Antibody Fv design against a DUF1289 domain-containing protein

The site on this target, a DUF1289 domain-containing protein from unclassified Gammaproteobacteria, poses a mixed chemical problem. Its helices set acidic and basic side chains beside hydrophobic ones, and its loops add tyrosines and exposed backbone. A binder must cover the nonpolar surface while finding partners for any charges it buries.

Target sequence: MSVLSPCISVCLHDPATDYCYGCGRTRAEIQTWKSPQTDQEWKTKNLEEIKARLSGFQHEAFERSYAYKKKHGVSPIKELKLKGEYK

Starting Fv: VH: QVQLVQSGAEVKKPGASVKVSCKASGYTFTIFNINWVRQAPGQGLEWMGWINPDTDKTNYAQKVQGRVTMTADTSTSTAYMDLRSLRSDDTAVYYCARLPDWIFALVGYDKDVWGQGTTVTVSS VL: DIVMTQTPLSLSVTPGQPASISCKSSQSLLNNFGINMLYWYLQKPGQPPQLLIYEASNRASGVPDRFSGSGSGTDFTLKISRVEAEDVGIYYCMQLLEEPATFGQGTKVEIK

The predicted pose of the binder on its target:
């Protein structure tokens, strides 16, 4: 029943907006996601907010990574690291 | 070594269909989209669309919408592009490619990979 | 669709001399994070395109230092500081900001 975390293993933030380059969350939003008091309705709304921060190929890249995590249990980046499939 | 290897050249008549294959090796096939790009003789590059091999989701360029089907077979790590109702102006070299990806570029996965190309000639 | 316009369309260069190719987009290629989604490719004769520059200014792995990219927003430049015989081919700019991905017309670079 819990909403899957949008973390896709990119931990870099835009200094101007504080948005994570990968998932679009601010540092404050990431902390809210970790709080045991945060309900699922808030998480669902925040997912819609972060998707609205992305467009075009960047939106597609996030959606693909999140869908992969949902299906396989790990983000695509984490799987590449675990398998040693680096550049 | 990451590779995309394509099927051989095709000669077709107008109104026929062509199906080009693109076999991937050296990486986890389901992680990356496969893009298709074509190049008419003496012309520039034209993006045709992509397929997500993990979900079979596709997105097609408007110019080929309705005539193209892109598929993937994860058991053979092979992507396919099927172009129907061929016209003489579909004569081109067709490439499959793993284009640069925003998410992967952020963590240093900056490589793209192209197949060797498949020449499709449509003539009466 | 984002239109990508390259100039010149053809360039004939004496070996060892610099070359410069311009790419102009019909709208800004800056994404929401201030990154230019602009890419440079070289297509050598009889070969598929190969990536030279990603995100306007970053050299792809294995690309010689003589290639550099610059520019932002709508105006971008690829520079080759000293053209060599192996640099012959057609250069393309490409954007990956919005679908459909689009390419410039190409710039053919030849040796005099």
């Amino acid at each position: 029943m819990s909403v899957l975390s949008p973390c896709i293993s990119v931990c870099l933030h835009d200094p101007a907006t504080d948005y994570c380059y990968g998932c679009g969350r601010t540092r404050a939003e990431i902390q809210t996601w970790k709080s045991p008091q945060t309900d699922q309705e808030w998480k669902t709304k925040n997912l819609e907010e972060i998707k609205a921060r992305l467009s075009g190929f960047q939106h597609e890249a996030f959606e693909r990574s999140y869908a992969y995590k949902k299906k396989h249990g790990v983000s695509p980046i984490k799987e590449l690291k675990l398998k040693g499939e680096y550049k | 070594q990451v590779q995309l290897v394509q099927s051989g050249a095709e000669v077709k008549k107008p109104g026929a269909s062509v199906k080009v294959s693109c076999k991937a090796s050296g990486y986890t096939f389901t992680i990356f989209n496969i893009n298709w790009v074509r190049q008419a003789p003496g012309q520039g590059l034209e993006w045709m669309g992509w397929i997500n091999p993990d979900t079979d989701k596709t997105n097609y360029a408007q110019k080929v919408q309705g005539r193209v089907t892109m598929t993937a077979d994860t058991s053979t790590s092979t992507a396919y592009m099927d172009l129907r109702s061929l016209r003489s102006d579909d004569t081109a070299v067709y490439y499959c490619a793993r284009l640069p990806d925003w998410i992967f570029a952020l963590v240093g996965y900056d490589k793209d990979v192209w197949g060797q190309g498949t020449t499709v000639t449509v003539s009466s | 669709d984002i239109v990508m316009t390259q100039t010149p369309l053809s360039l004939s260069v004496t070996p060892g001399q610099p070359a410069s190719i311009s790419c102009k987009s019909s709208q800004s290629l800056l994404n929401n994070f201030g990154i230019n989604m602009l890419y440079w490719y070289l297509q050598k004769p009889g070969q598929p395109p190969q990536l030279l520059i990603y995100e306007a200014s970053n050299r792809a792995s294995g690309v010689p230092d003589r290639f550099s990219g610059s520019g932002s927003g709508t105006d971008f430049t690829l520079k080759i500081s000293r053209v060599e015989a192996e640099d012959v081919g057609i250069y393309y700019c490409m954007q990956l900001l919005e679908e459909p991905a689009t390419f410039g017309q190409g710039t053919k670079v030849e040796i005099k």

All structures and binding effects here are computed, not measured. Binder residues carry H: for the heavy chain or L: for the light chain, and unprefixed residues belong to the target. Numbering is sequential along each chain and follows no antibody scheme. Each candidate is built on and compared with the reference, the best design so far, which is initially the starting Fv.

Candidate 1. H:Asn33→Pro + H:Phe104→Gly + L:Leu96→Gly in the binder is predicted to weaken binding greatly. In CDR-H1, proline cannot make the asparagine's hydrogen bonds to Glu60 and Arg64. In CDR-H3, glycine gives up the ring that covers Pro76, Ile77 and Leu80. In CDR-L3, side-chain packing on Phe57 gives way to a backbone hydrogen bond. Any of these losses could contribute.

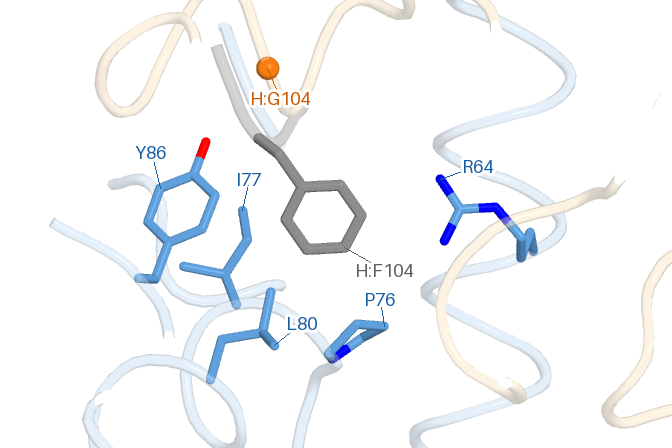
H:Phe104→Gly near Pro76, Ile77 and Leu80, with the old side chain gray, the new one orange and target residues blue. These views use one predicted model apiece and draw its polar contacts as dashes; the discussion ignores those that don't recur across predictions.

Candidate 2. The H:Asp54→Ala variant is a much weaker predicted binder than the reference. This CDR-H2 aspartate forms a salt bridge with Lys71, hydrogen-bonds to His72 and lies against Tyr68. Alanine keeps just the backbone hydrogen bond to Lys71. Since the replacement stands alone, it suggests that a carboxylate fitted between the lysine and histidine is an important anchor.

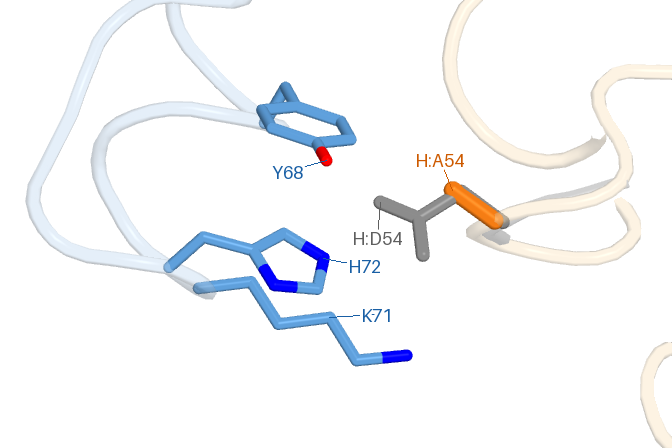
H:Asp54→Ala beside Tyr68, Lys71 and His72.

Candidate 3. For H:Asn52→Phe + H:Asp54→Ala + L:Leu96→Ile, predicted binding falls far below the reference. The new CDR-H2 phenylalanine keeps contact with Arg64 and reaches Tyr68, but the salt bridge to Lys71 and hydrogen bond to His72 are again missing. L:Ile96 stays against Phe57 while losing the backbone hydrogen bond to Gln58. The added aromatic contact apparently cannot compensate.

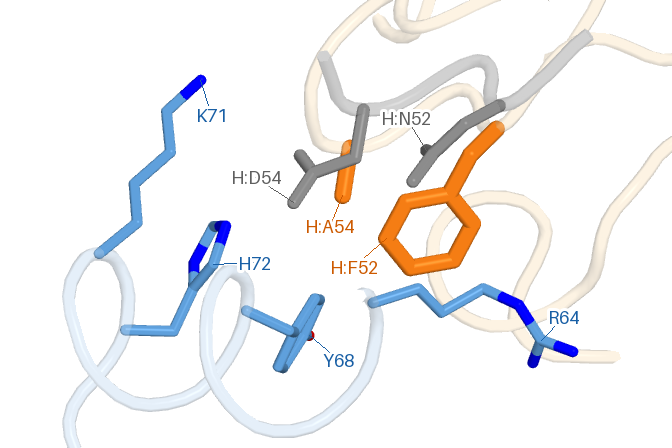
H:Asn52→Phe and H:Asp54→Ala with Arg64, Tyr68, Lys71 and His72.

Candidate 4. H:Lys111→Trp leaves predicted binding about as it is. The CDR-H3 lysine only grazes Lys87, whereas tryptophan rests against it. Lys87 ends the target sequence and may be too mobile for this contact to matter. The replacement is not kept.

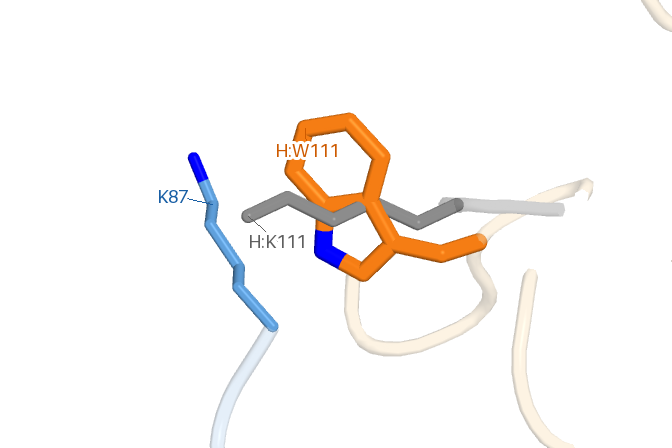
H:Lys111→Trp next to Lys87.

Candidate 5. The L:Glu98→Gly variant is expected to bind more weakly than the reference. The CDR-L3 glutamate brushes Gly56 and Phe57, and glycine still brushes Phe57, so the contacts do not explain the decline. Extra loop flexibility is one possible cause.

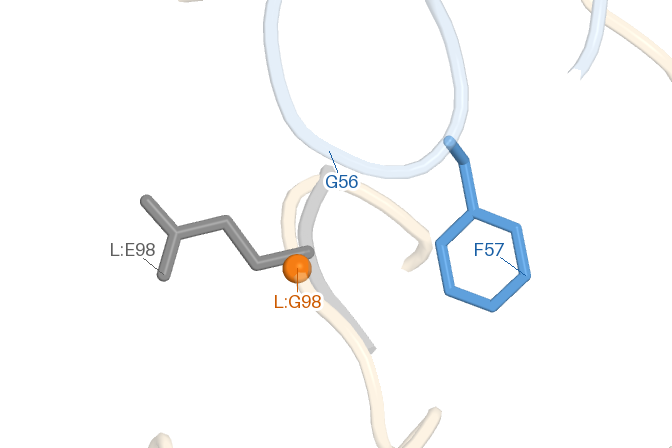
L:Glu98→Gly near Gly56 and Phe57.

Candidate 6. With H:Asp54→Glu + L:Phe33→Tyr + L:Leu97→Val, computed binding is much weakened. Glutamate preserves the salt bridge to Lys71 and the hydrogen bond to His72, but loses the Tyr68 contact and the backbone bond to Lys71. In CDR-L1, tyrosine keeps Tyr19, Tyr21 and Leu54 but leaves Asp14. L:Val97 loses the backbone hydrogen bond with Phe57. The longer acid may fit less well, though three conservative changes share this result.

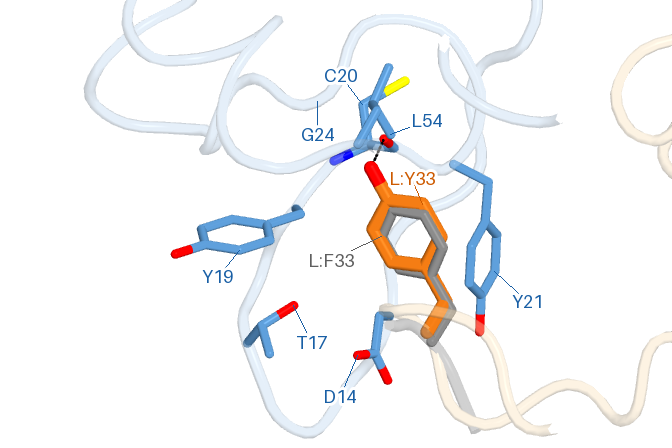
L:Phe33→Tyr among Asp14, Tyr19, Tyr21 and Leu54.

Candidate 7. H:Val107→Ile makes little difference to predicted binding. Both CDR-H3 side chains touch Ile77, and the isoleucine adds packing and a backbone hydrogen bond with Tyr86. The extra methylene seems to fit without bringing a net benefit, and valine stays.

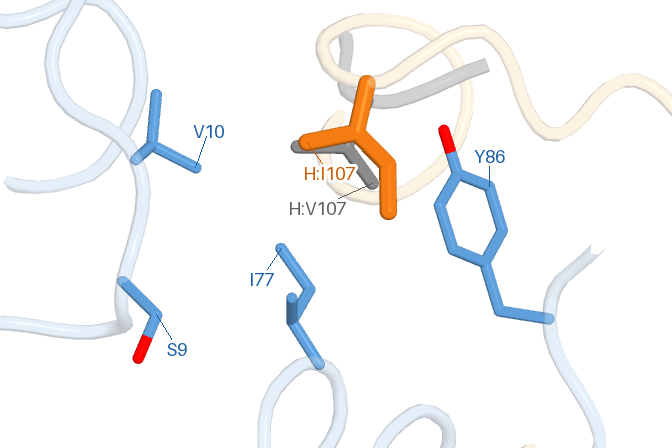
H:Val107→Ile near Ile77 and Tyr86.

Candidate 8. The H:Thr28→Leu + L:Phe33→Ile + L:Glu99→Leu variant is a weaker predicted binder than the reference. In CDR-H1, threonine's hydrogen bonds to Lys83 and Glu85 give way to leucine packing on those residues, Glu79 and Leu80, probably a poor trade on so charged a surface. L:Ile33 retains Tyr19, Tyr21 and Leu54 but loses Asp14, while L:Leu99 preserves the contact with Phe57. The individual costs are unresolved.

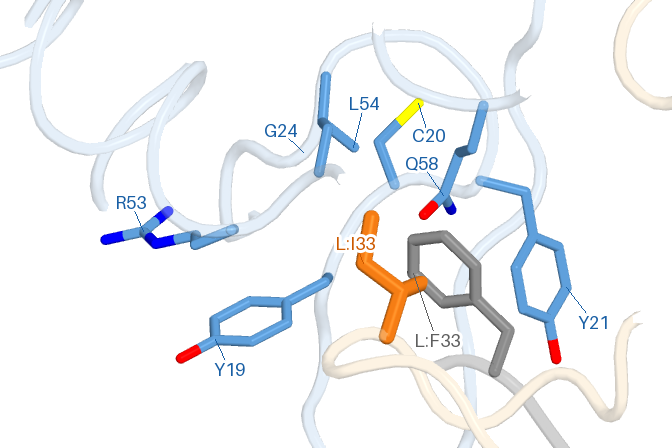
L:Phe33→Ile with Tyr19, Tyr21 and Leu54.

Candidate 9. For H:Ile31→Asp + H:Asp101→Met + H:Leu106→Val, predicted binding drops sharply. The pose shifts, and H:Asp31 in CDR-H1 engages Lys71 and His72, abandoning the isoleucine's contacts with Glu79 and Leu80. In CDR-H3, methionine removes a like-charge approach to Glu60 but also the salt bridge with Arg64, and the shorter valine lets go of Val10 and Tyr21. The new polar contacts seem not to repay these losses.

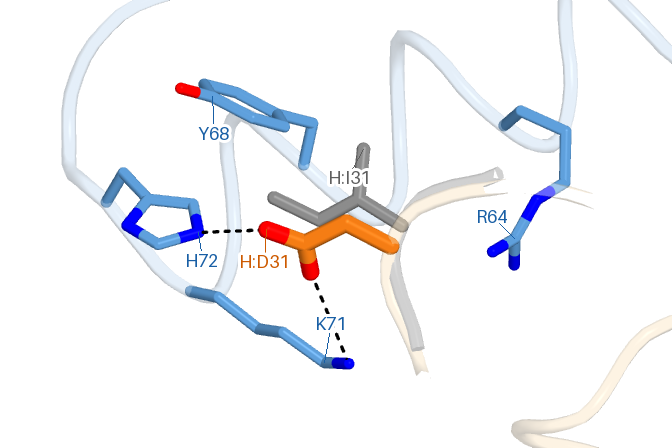
H:Ile31→Asp with Arg64, Tyr68, Lys71 and His72, the old binder superimposed on the new pose.

Candidate 10. H:Ile103→Met + H:Val107→Gly + H:Tyr109→Phe is predicted to strengthen binding. All three lie in CDR-H3. Methionine moves from the isoleucine's site at Ile8, Gly22, Ala61 and Ile77 to Ser65 and Pro76. Glycine releases Ile77, and phenylalanine only skims Tyr86, where tyrosine lies against both it and Leu80. Nearby, H:Trp102 trades Tyr21 for Ala61. These contacts offer no simple explanation, although a flexible methionine and a glycine may let the loop settle more comfortably. The three are carried forward together as the new reference.

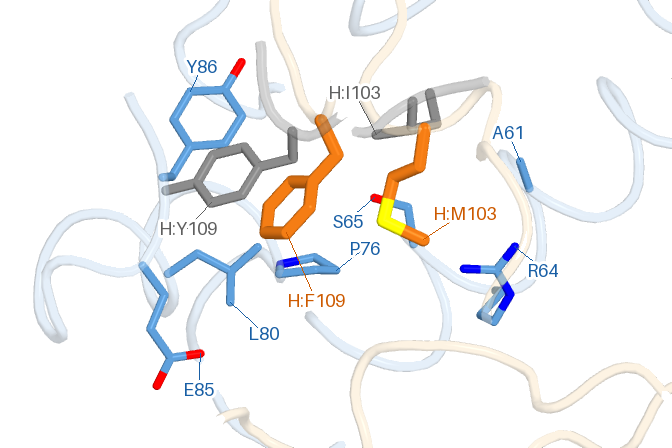
H:Ile103→Met and H:Tyr109→Phe with Ser65, Pro76, Leu80 and Tyr86.

Candidate 11. The L:Pro100→Ile variant is expected to bind far more weakly than the reference. Proline makes only glancing contact with Phe57, and isoleucine has no persistent target contact. Yet in the other chain, H:Thr28 loses its hydrogen bonds to Glu85. The proline ring probably acts indirectly, holding CDR-L3 in a shape that helps seat the Fv.

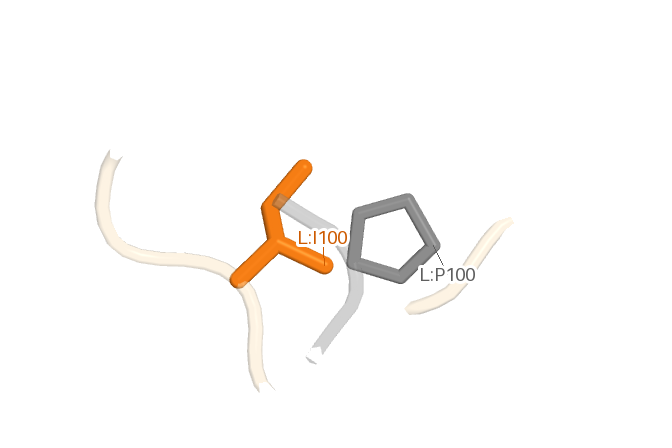
L:Pro100→Ile, the old binder superimposed on the new pose, with no target residue near enough to draw.

Candidate 12. With H:Gly107→Ile + H:Gly108→His + L:Glu99→Arg, computed binding is weakened relative to the reference. Isoleucine contacts Ile77 and Tyr86, histidine finds no lasting partner, and arginine adds a salt bridge to Glu60 while staying on Phe57. Meanwhile H:Asn33 loses its own hydrogen bond to Glu60. Competition for that glutamate, or the removal of two glycines from CDR-H3, may outweigh the gains.

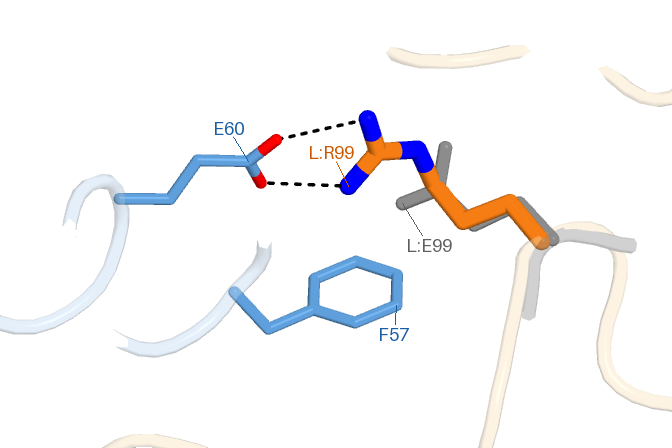
L:Glu99→Arg beside Phe57 and Glu60, the old binder superimposed on the new pose.

Candidate 13. H:Asp101→Lys + H:Leu106→Asn + L:Glu99→Asn is predicted to weaken binding severely. Lysine turns the salt bridge with Arg64 into a close approach of positive charges. H:Asn106 loses the leucine's hydrophobic contact with Tyr21 and merely grazes Leu12, while L:Asn99 stays on Phe57. Both heavy-chain replacements are plausible causes, but neither is isolated.

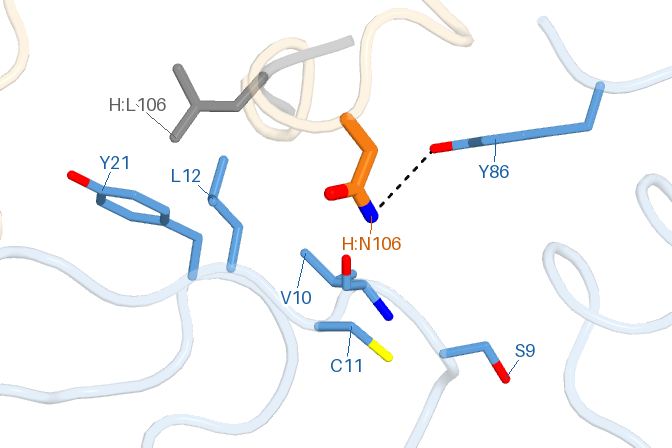
H:Leu106→Asn near Val10, Leu12 and Tyr21.

Candidate 14. The L:Leu97→Gly variant is a stronger predicted binder than the reference. The leucine's contribution is a backbone hydrogen bond with Phe57, which glycine loses, lying lightly along Ser55, Gly56 and Gln58. Elsewhere H:Trp50 gains contact with Phe57 and L:Phe33 with Arg53, although H:Met103 leaves Pro76 and H:Phe104 leaves Leu80. Removing a side chain that does little packing may allow its neighbours to settle better. This candidate becomes the reference.

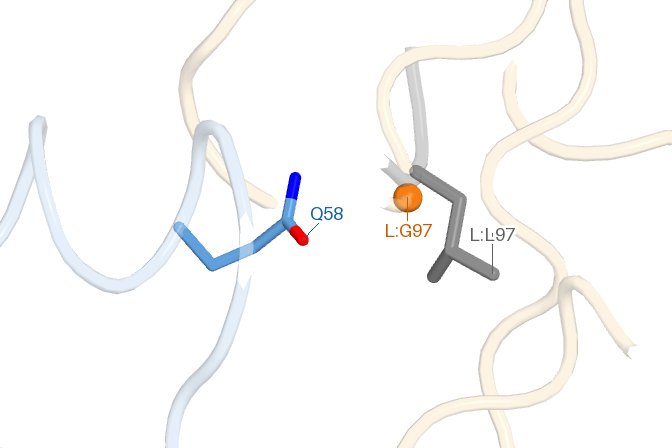
L:Leu97→Gly beside Gln58.

Candidate 15. For H:Asp54→Ser + L:Leu96→Ala + L:Glu99→Lys, predicted binding is far poorer than that of the reference. Serine keeps the backbone hydrogen bond to Lys71, but its hydroxyl replaces neither the salt bridge nor the bond to His72. L:Ala96 retains both packing and a backbone bond with Phe57. L:Lys99 leaves Phe57 for Glu60 without forming a salt bridge. Given candidate 2, the missing aspartate is the likeliest cause.

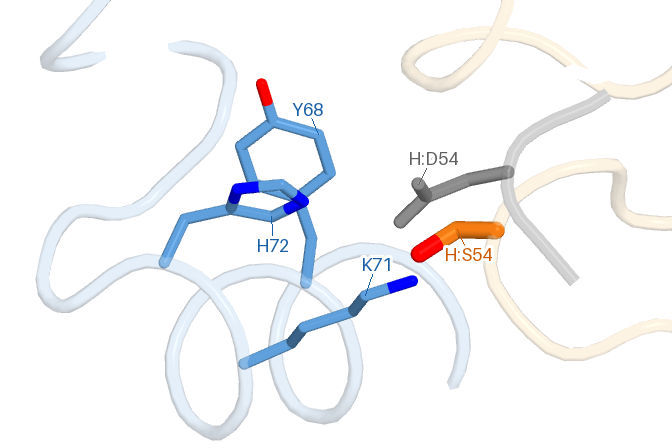
H:Asp54→Ser with Tyr68, Lys71 and His72.

Candidate 16. L:Phe33→Ile is predicted to weaken binding greatly. In this reference the ring touches Tyr19, Cys20, Tyr21, Gly24, Arg53 and Leu54. Isoleucine holds only Tyr21, and the pose shifts. A branched aliphatic group apparently cannot fill this broad site as a flat ring does. The milder decline in candidate 8 involves an earlier reference and two accompanying replacements.

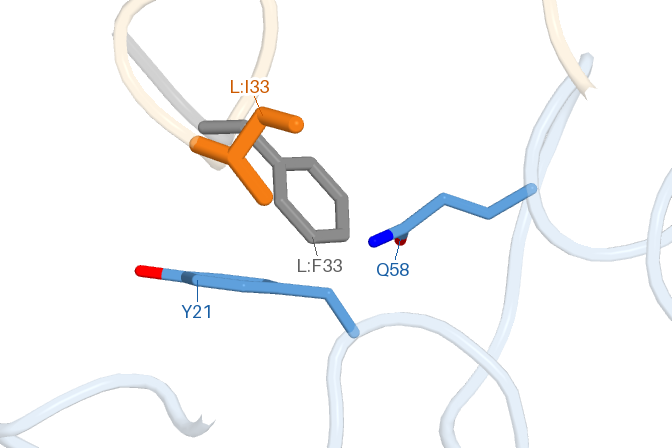
L:Phe33→Ile with Tyr21 and Gln58, the old binder superimposed on the new pose.

Candidate 17. The H:Ile31→Met + H:Asp54→Thr + H:Gly108→Asp variant is expected to bind much more weakly than the reference. Methionine reproduces the isoleucine's contacts with Arg64, Tyr68, Pro76, Glu79 and Leu80, and H:Asp108 finds no stable partner. Threonine simply rests on Lys71, with all of the aspartate's polar bonds gone, and H:Thr28 loses its bonds to Lys83 and Glu85. Position 54 is again the main suspect.

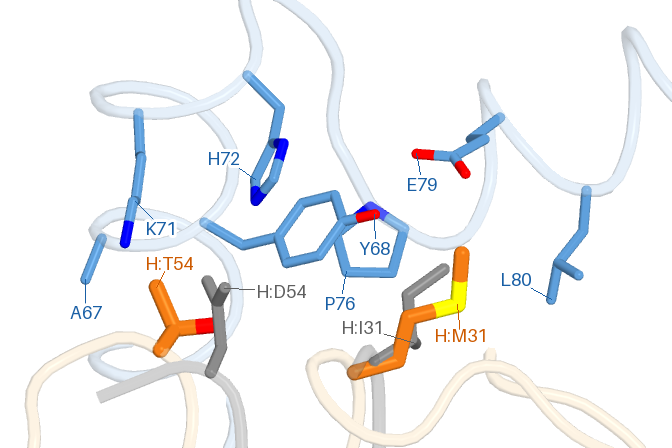
H:Ile31→Met and H:Asp54→Thr with Tyr68, Lys71, His72, Pro76 and Leu80.

The best design overall is candidate 14, carrying H:Ile103→Met + H:Val107→Gly + H:Tyr109→Phe + L:Leu97→Gly. It is predicted to bind better than the starting Fv, and its interface is modelled with confidence.

Final Fv: VH: QVQLVQSGAEVKKPGASVKVSCKASGYTFTIFNINWVRQAPGQGLEWMGWINPDTDKTNYAQKVQGRVTMTADTSTSTAYMDLRSLRSDDTAVYYCARLPDWMFALGGFDKDVWGQGTTVTVSS VL: DIVMTQTPLSLSVTPGQPASISCKSSQSLLNNFGINMLYWYLQKPGQPPQLLIYEASNRASGVPDRFSGSGSGTDFTLKISRVEAEDVGIYYCMQLGEEPATFGQGTKVEIK

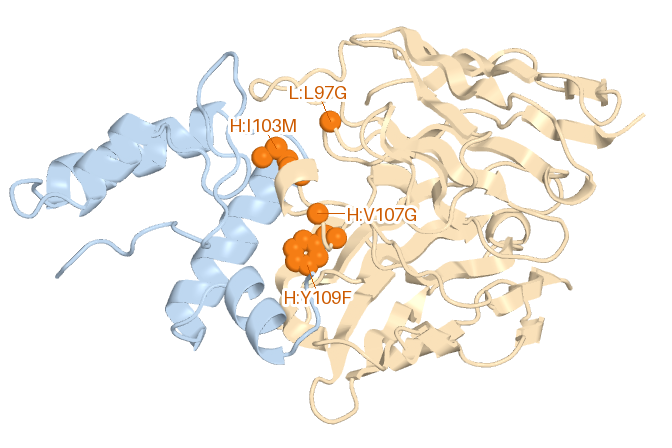
The whole final complex, with the target pale blue, the binder pale orange and side chains that differ from the start as orange spheres.

The predictions favor two anchors most clearly: a short carboxylate at H:Asp54 for Lys71 and His72, and an aromatic ring at L:Phe33 against Tyr19, Tyr21 and Leu54. With less direct support, they favor small hydrogen-bonding groups at H:Thr28, for Lys83 and Glu85, and at H:Asn33, for Glu60 and Arg64, along with an acid at H:Asp101 facing Arg64.

Hydrophobic side chains cover much of the rest. H:Ile31 spans Tyr68, Pro76 and Leu80, while H:Trp47, H:Trp50 and L:Leu96 surround Phe57. In the final CDR-H3, H:Trp102 lies on Ala61, Arg64 and Pro76, H:Met103 and H:Phe104 on Tyr21, H:Leu106 on Ile77, and H:Phe109 on Leu80 and Tyr86.

Loop shape also appears to count. The predictions favor glycine at L:97 with L:Glu98 and L:Pro100 retained, and the three CDR-H3 replacements as a set. They argue against giving up either anchor, placing positive charge beside Arg64, or adding bulk at the edge of the site merely to gain a contact.